Designing a minibinder for a Heimdallarchaeum NIPSNAP domain-containing protein

The target is a NIPSNAP domain-containing protein from Heimdallarchaeum, or possibly one domain of it: MSKKPGIYYIVMFDWPEEVSSELSKKVREFHELVEKALWIREIVAASGGIGIGATSIWLFWLQDYTDLNKLLRSEEEISKFYHEWTKEMQNVETMVREEVIFV

The starting minibinder is: MKIDPEKYSKALTEKIQRNFGENAYVIPIEEGYILIAFPDKDDPNKFALLEFKVENNQLDFAGIGELITREELEEIIKEYQ

Here is the predicted structure of the unmutated complex.
């Protein structure tokens, strides 16, 4: 049973040069919150590797644009972690892409 | 009027309705920028807000707003008429 096509919210960033234990703990807590959120289909986190561009990418697979608004608006607990996370990272860039399903 | 057919092509209107629902509102706010307001799925009395830049009949994500009531939505529509 396939799910309906969704959207991908893509966050590209660099870690700061020095990562405190406090920052590391907050990032782990954020990741755990995202993994537990039933309204987020999946998170993919990748770092390093070969290529030009940001060293890290987190991709949020969301059902639709209401969930993008929910992730980013200030009233949600998960959104507070999101904003703290992006505030601590460097060179943050974001984009949205619609899911392509090949039949 | 939710989406002005005099301002937006049929193709763009259909794309917006497909992605945001038939009850979505399109509000031009600045040159080349729109707000799209559509019913929130968790709070039936509120609208979710997204901001887009419109280029070449395409939407480029530019930001979000907080949830608003219908009364607030009507005020925004009046402001940008």
């Amino acid at each position: 049973m396939s799910k309906k096509p969704g959207i991908y919210y893509i966050v590209m960033f660099d870690w700061p040069e020095e990562v405190s234990s406090e920052l590391s703990k907050k990032v782990r807590e954020f990741h755990e919150l995202v993994e537990k959120a039933l309204w987020i289909r999946e998170i993919v986190a990748a770092s390093g590797g070969i290529g030009i561009g940001a060293t890290s990418i987190w991709l949020f697979w969301l059902q639709d644009y209401t969930d993008l608004n929910k992730l980013l608006r200030s009233e949600e607990e998960i959104s507070k972690f999101y904003h703290e996370w992006t505030k601590e990272m460097q060179n943050v860039e974001t984009m949205v892409r619609e899911e392509v399903i090949f039949v | 009027m939710k989406i002005d057919p005099e301002k937006y092509s049929k193709a763009l209107t259909e794309k917006i309705q497909r992605n945001f629902g038939e009850n979505a509102y399109v509000i031009p706010i600045e040159e080349g920028y729109i707000l799209i307001a559509f019913p929130d799925k968790d709070d039936p009395n509120k609208f979710a807000l997204l901001e887009f830049k419109v280029e070449n009949n395409q939407l480029d994500f530019a930001g979000i707003g907080e949830l608003i009531t219908r009364e607030e939505l009507e005020e925004i529509i009046k402001e940008y008429q």

Every structure and binding outcome here comes from prediction, and none has been measured.

If L49→V/L50→W goes ahead, the running best, for now the starting design, is predicted to remain by far the better binder. Both positions lie in the binder's third strand, where L49 makes a backbone hydrogen bond to target N69 and L50 packs against target Y65 and N69. The variant has no reliable placement on the target. Tryptophan may be too bulky here, but the two swaps cannot be judged separately.

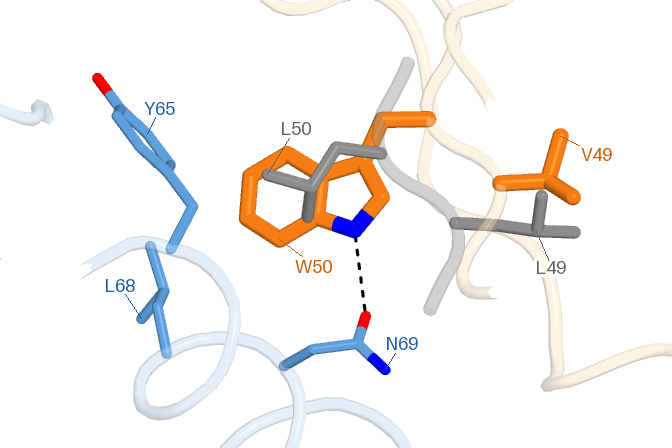
L49→V/L50→W beside target Y65, L68 and N69, with old side chains in gray, new ones in orange and target residues in blue. In every panel, a dashed line is a polar contact in that particular model; the text follows the consensus of the predictions, so the two can differ.

In this binder, D40→E reduces predicted binding. D40 sits in a loop and only grazes target R73. Glutamate keeps the negative charge and adds one methylene, yet the complex can no longer be modelled with confidence. So faint an original contact does not explain the loss.

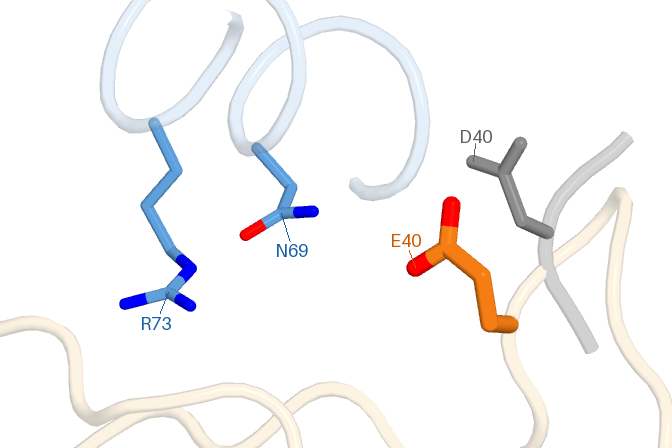
D40→E with target N69 and R73.

The loop swap K41→L greatly weakens predicted binding to the target. Binder K41 forms salt bridges with target D64 and D67 and rests against T66. Leucine offers a hydrocarbon surface but no charge, and no dependable binding arrangement emerges. The likely lesson is that these two aspartates need a positive partner.

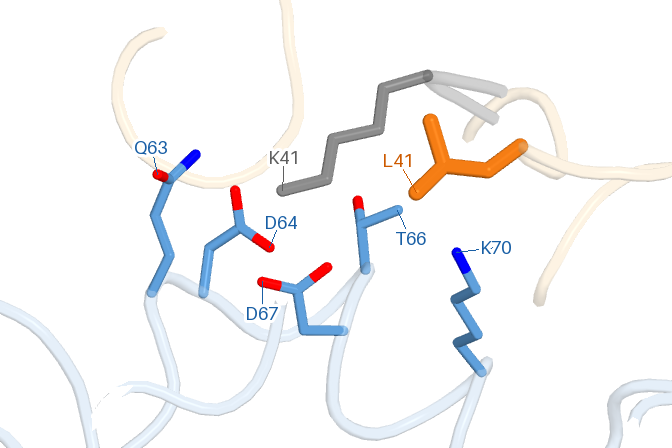
K41→L with target Q63, D64, T66, D67 and K70.

Once the F38→A/K41→Q variant is adopted, the binder is expected to hold the target much more loosely. F38, in the second strand, packs against target Y65 and T66, and alanine removes its ring. Glutamine at 41 can donate hydrogen bonds but cannot form lysine's salt bridges. The model finds no convincing complex, and either swap could be responsible.

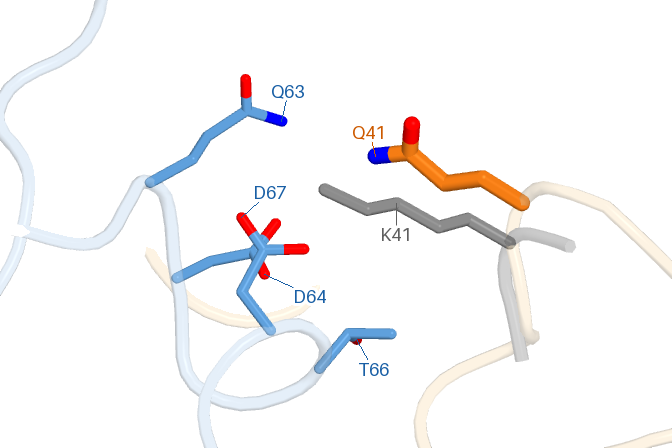
K41→Q with target Q63, D64, T66 and D67.

The L49→K variant is built from the running best, and it is predicted to be the weaker binder. Binder L49 bonds to target N69 through its backbone, which lysine could do equally well in principle, yet the variant's position on the target is uncertain. The contacts give no explanation, though a charge here might unsettle the binder's own packing.

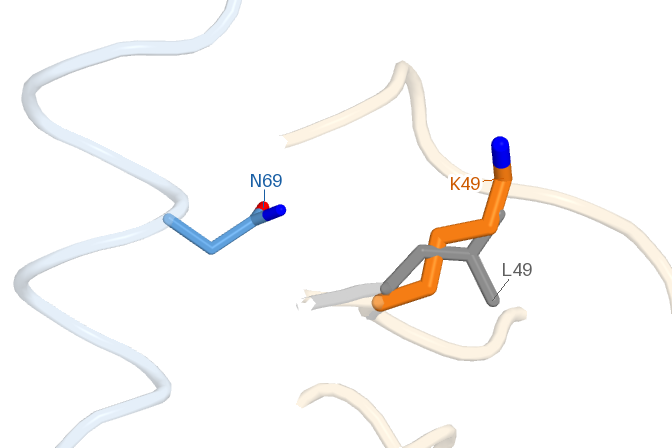
L49→K with target N69.

D42→N is a large loss for predicted binding. In the binder's loop, D42 forms a salt bridge with target K70. Asparagine has nearly the same shape but is neutral, and the variant does not dock convincingly. Because so little else changes, the negative charge is probably what matters.

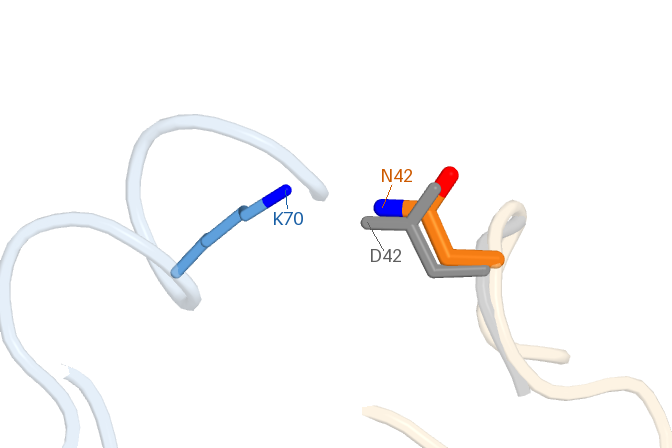
D42→N with target K70, the variant laid onto the earlier design's pose.

If K41→Y/F61→I goes ahead, the running best is expected to stay far ahead as a binder. Tyrosine gives up the charge facing target D64 and D67. F61, in the fourth strand, lies on a hydrophobic patch formed by target Y9, L68, L72 and V96, and isoleucine is shorter and branches close to the backbone. No trustworthy complex results, and the blame cannot be divided. The running best is still the starting design.

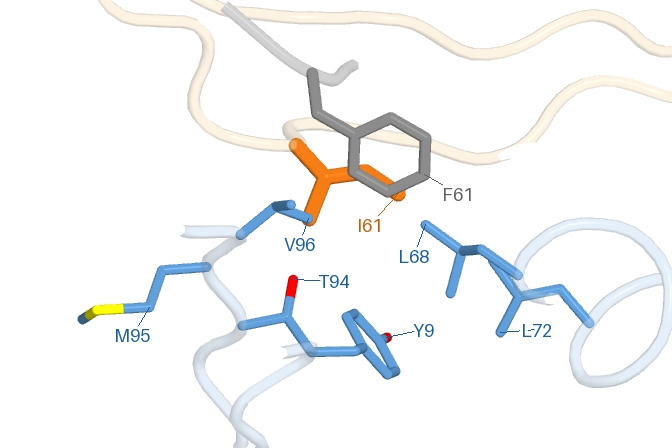
F61→I with target Y9, L68, L72, T94, M95 and V96.

In this binder, K41→R/A48→D boosts predicted binding. Arginine keeps both salt bridges to target D64 and D67 and the packing on T66. It adds packing against Q63 and D64 and a backbone hydrogen bond with T66, although it comes near the like charge of K70. In the third strand, A48 simply rested on target N69, whereas D48 packs against and hydrogen-bonds to both T66 and N69, and forms a salt bridge with R73.

The rest of the interface adjusts. Binder R18 gains a salt bridge to target E98, and a backbone hydrogen bond to target N69 passes from binder G65 to E66. Binder F61 and I64 lose their packing on target V96 and L72, respectively. The richer polar network plausibly outweighs these losses, but neither swap can claim the credit alone. Both are carried forward in the new running best.

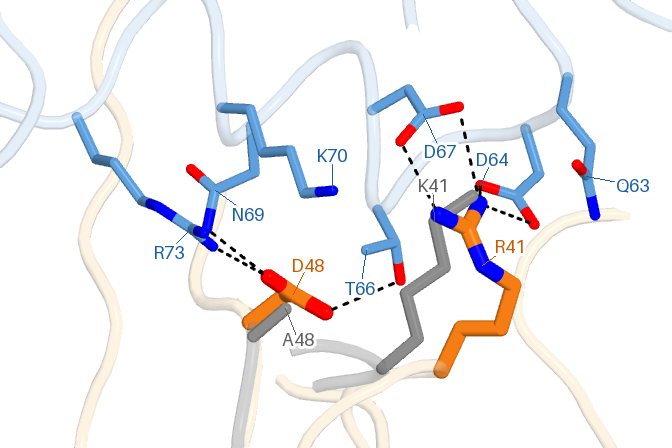
K41→R/A48→D with target Q63, D64, T66, D67, N69, K70 and R73.

The helix and strand swaps F20→Y/L67→A greatly weaken predicted binding to the target. F20, in the binder's first helix, packs against target Y65, while L67, in the fifth strand, packs against target R73. One swap adds a hydroxyl to an aromatic contact and the other trims away most of a hydrophobic side chain. Either could explain why the complex becomes uncertain.

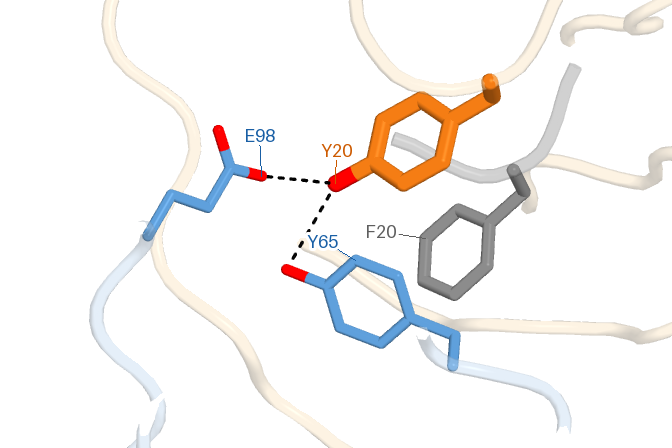
F20→Y with target Y65 and E98.

Once D40→E is adopted on the present running best, the binder is predicted to grip the target more tightly. In this background, binder D40 already forms a salt bridge with target R73. The longer glutamate keeps that bridge and packs against both R73 and T66. The same swap hurt the starting design, so its value depends on context: R41 and D48 may position the loop so that the extra reach becomes useful. E40 joins the running best.

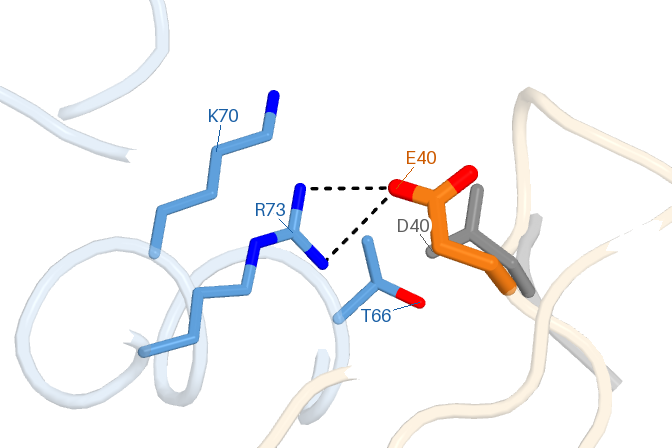
D40→E with target T66, K70 and R73.

The R41→A variant is built from the running best, and it is predicted to be much the weaker binder. Alanine makes no lasting contact with the target, so the salt bridges to D64 and D67 and the contacts with T66 disappear. Binder E40 also loses its packing on target T66, and D48 its hydrogen bond to it, though F38 gains packing there. R41 thus appears to support its neighbors as well as pairing with the aspartates.

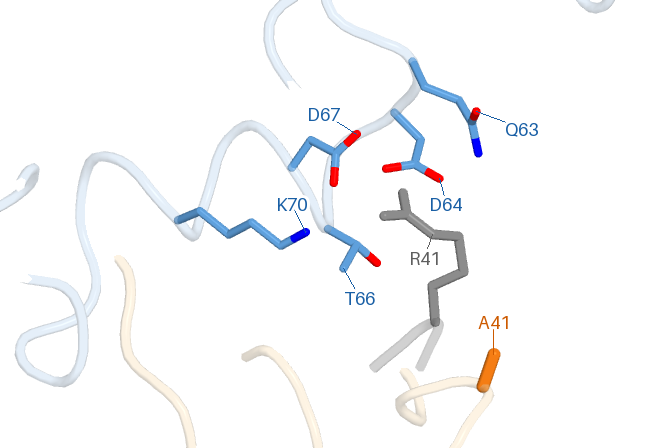
R41→A with target Q63, D64, T66, D67 and K70.

F61→L is a large loss for computed binding. The binder's phenylalanine packs against target Y9, L68 and L72, which leucine only brushes. Binder I64 picks up contact with L72, but E40 and D48 stop packing on target T66. Binder E66 loses its backbone hydrogen bond to N69 and comes near the like charge of target E75. Hydrophobicity alone seems insufficient here: the patch probably needs the ring's size and reach, which fits the earlier design containing isoleucine.

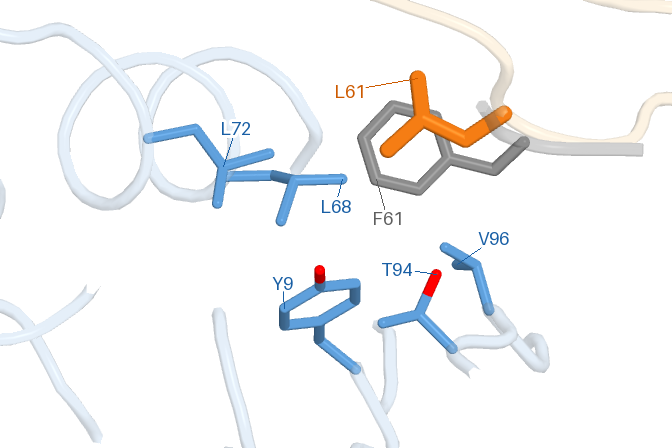
F61→L with target Y9, L68, L72, T94 and V96.

If E66→I goes ahead, the running best is predicted to be outperformed as a binder. This residue in the binder's fifth strand makes a backbone hydrogen bond to target N69 both before and after, so the contacts do not explain the gain. Isoleucine favors strand conformations, and it removes a negative charge from the neighborhood of target E75, but these are only possible reasons. I66 is carried forward.

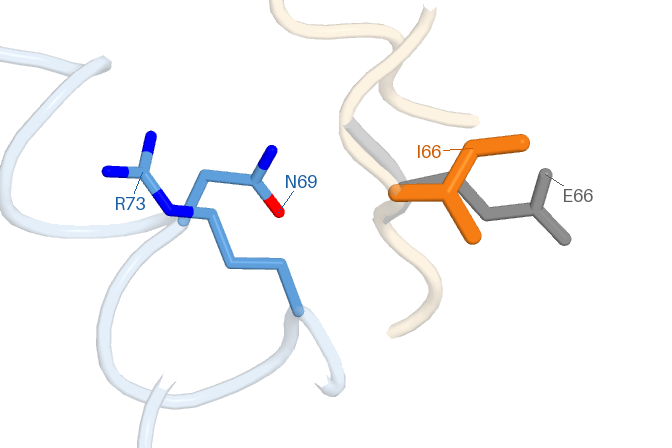
E66→I with target N69 and R73.

In this binder, F38→A/P39→I sharply reduces predicted binding. In the second strand, F38 packs against target Y65, whereas alanine keeps no stable contact. Position 39 only skims target T66 as either proline or isoleucine, and binder L67 loses its packing on target E75. The missing ring is a plausible cause, but replacing proline may also alter the backbone, and F38→A has not been tested alone.

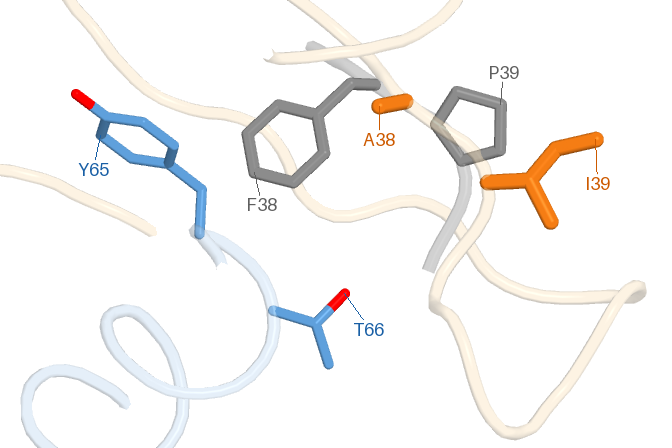
F38→A/P39→I with target Y65 and T66.

The loop swap E40→W greatly weakens predicted binding to the target. Binder E40 packs on target T66 and forms a salt bridge with R73. Tryptophan removes the charge and puts a large ring among polar residues, and the model no longer places the binder reliably. Lost charge, crowding or both may be at work.

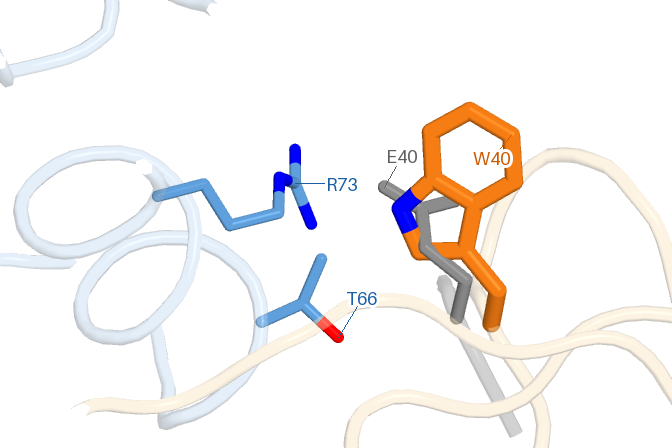
E40→W with target T66 and R73.

Once L67→Y is adopted, the binder is expected to hold the target far more loosely. Leucine and tyrosine both pack against target R73 and E75 from the fifth strand, so the contacts leave the drop unexplained. The larger, more polar ring may fit less well even while touching the same partners. The running best keeps L67.

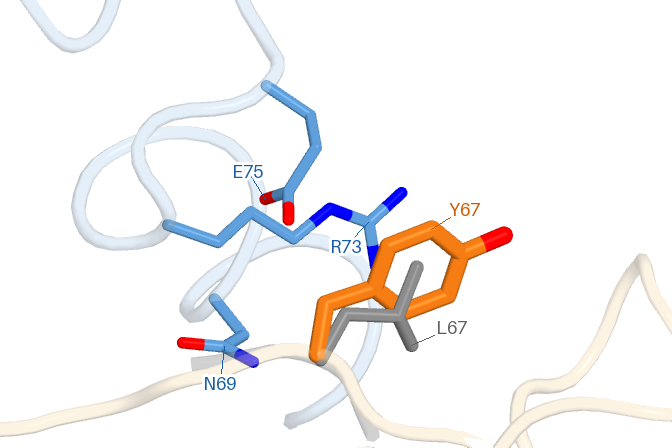
L67→Y with target N69, R73 and E75.

The best design overall carries D40→E/K41→R/A48→D/E66→I. It is predicted to bind far better than the start, with a confidently modelled interface: MKIDPEKYSKALTEKIQRNFGENAYVIPIEEGYILIAFPERDDPNKFDLLEFKVENNQLDFAGIGILITREELEEIIKEYQ

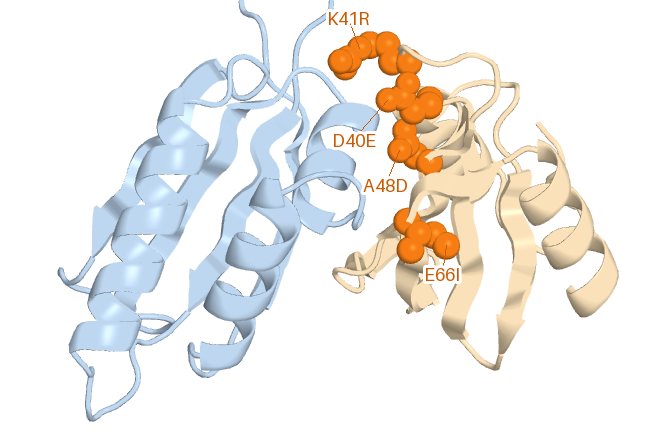
The whole final complex, with the target in pale blue, the binder in pale orange and the side chains that differ from the start as orange spheres.

The predictions favor a binder that matches the charges around the target's helix from Y65 to L72. Binder position 41 needs a long, positive side chain for target D64 and D67, with arginine in the best design. Aspartate is favored at 42, which pairs with target K70 in the starting design. Target T66, N69 and R73 are served by D48 and E40, although glutamate at 40 helps only with R41 and D48 in place. Binder R18 and N19 add polar contacts to target E98.

The predictions also favor phenylalanine at binder position 61 for target Y9, L68 and L72. Binder N19, F20, F38 and L50 surround target Y65, though none is tested singly. In the fifth strand, isoleucine is preferred to glutamate at 66, whose backbone bonds to target N69, and leucine is preferred at 67 against target R73 and E75. The changes to avoid, by these predictions, are neutralizing 41 or 42, shrinking F61, putting lysine at 49, and placing bulky aromatics at 40 or 67.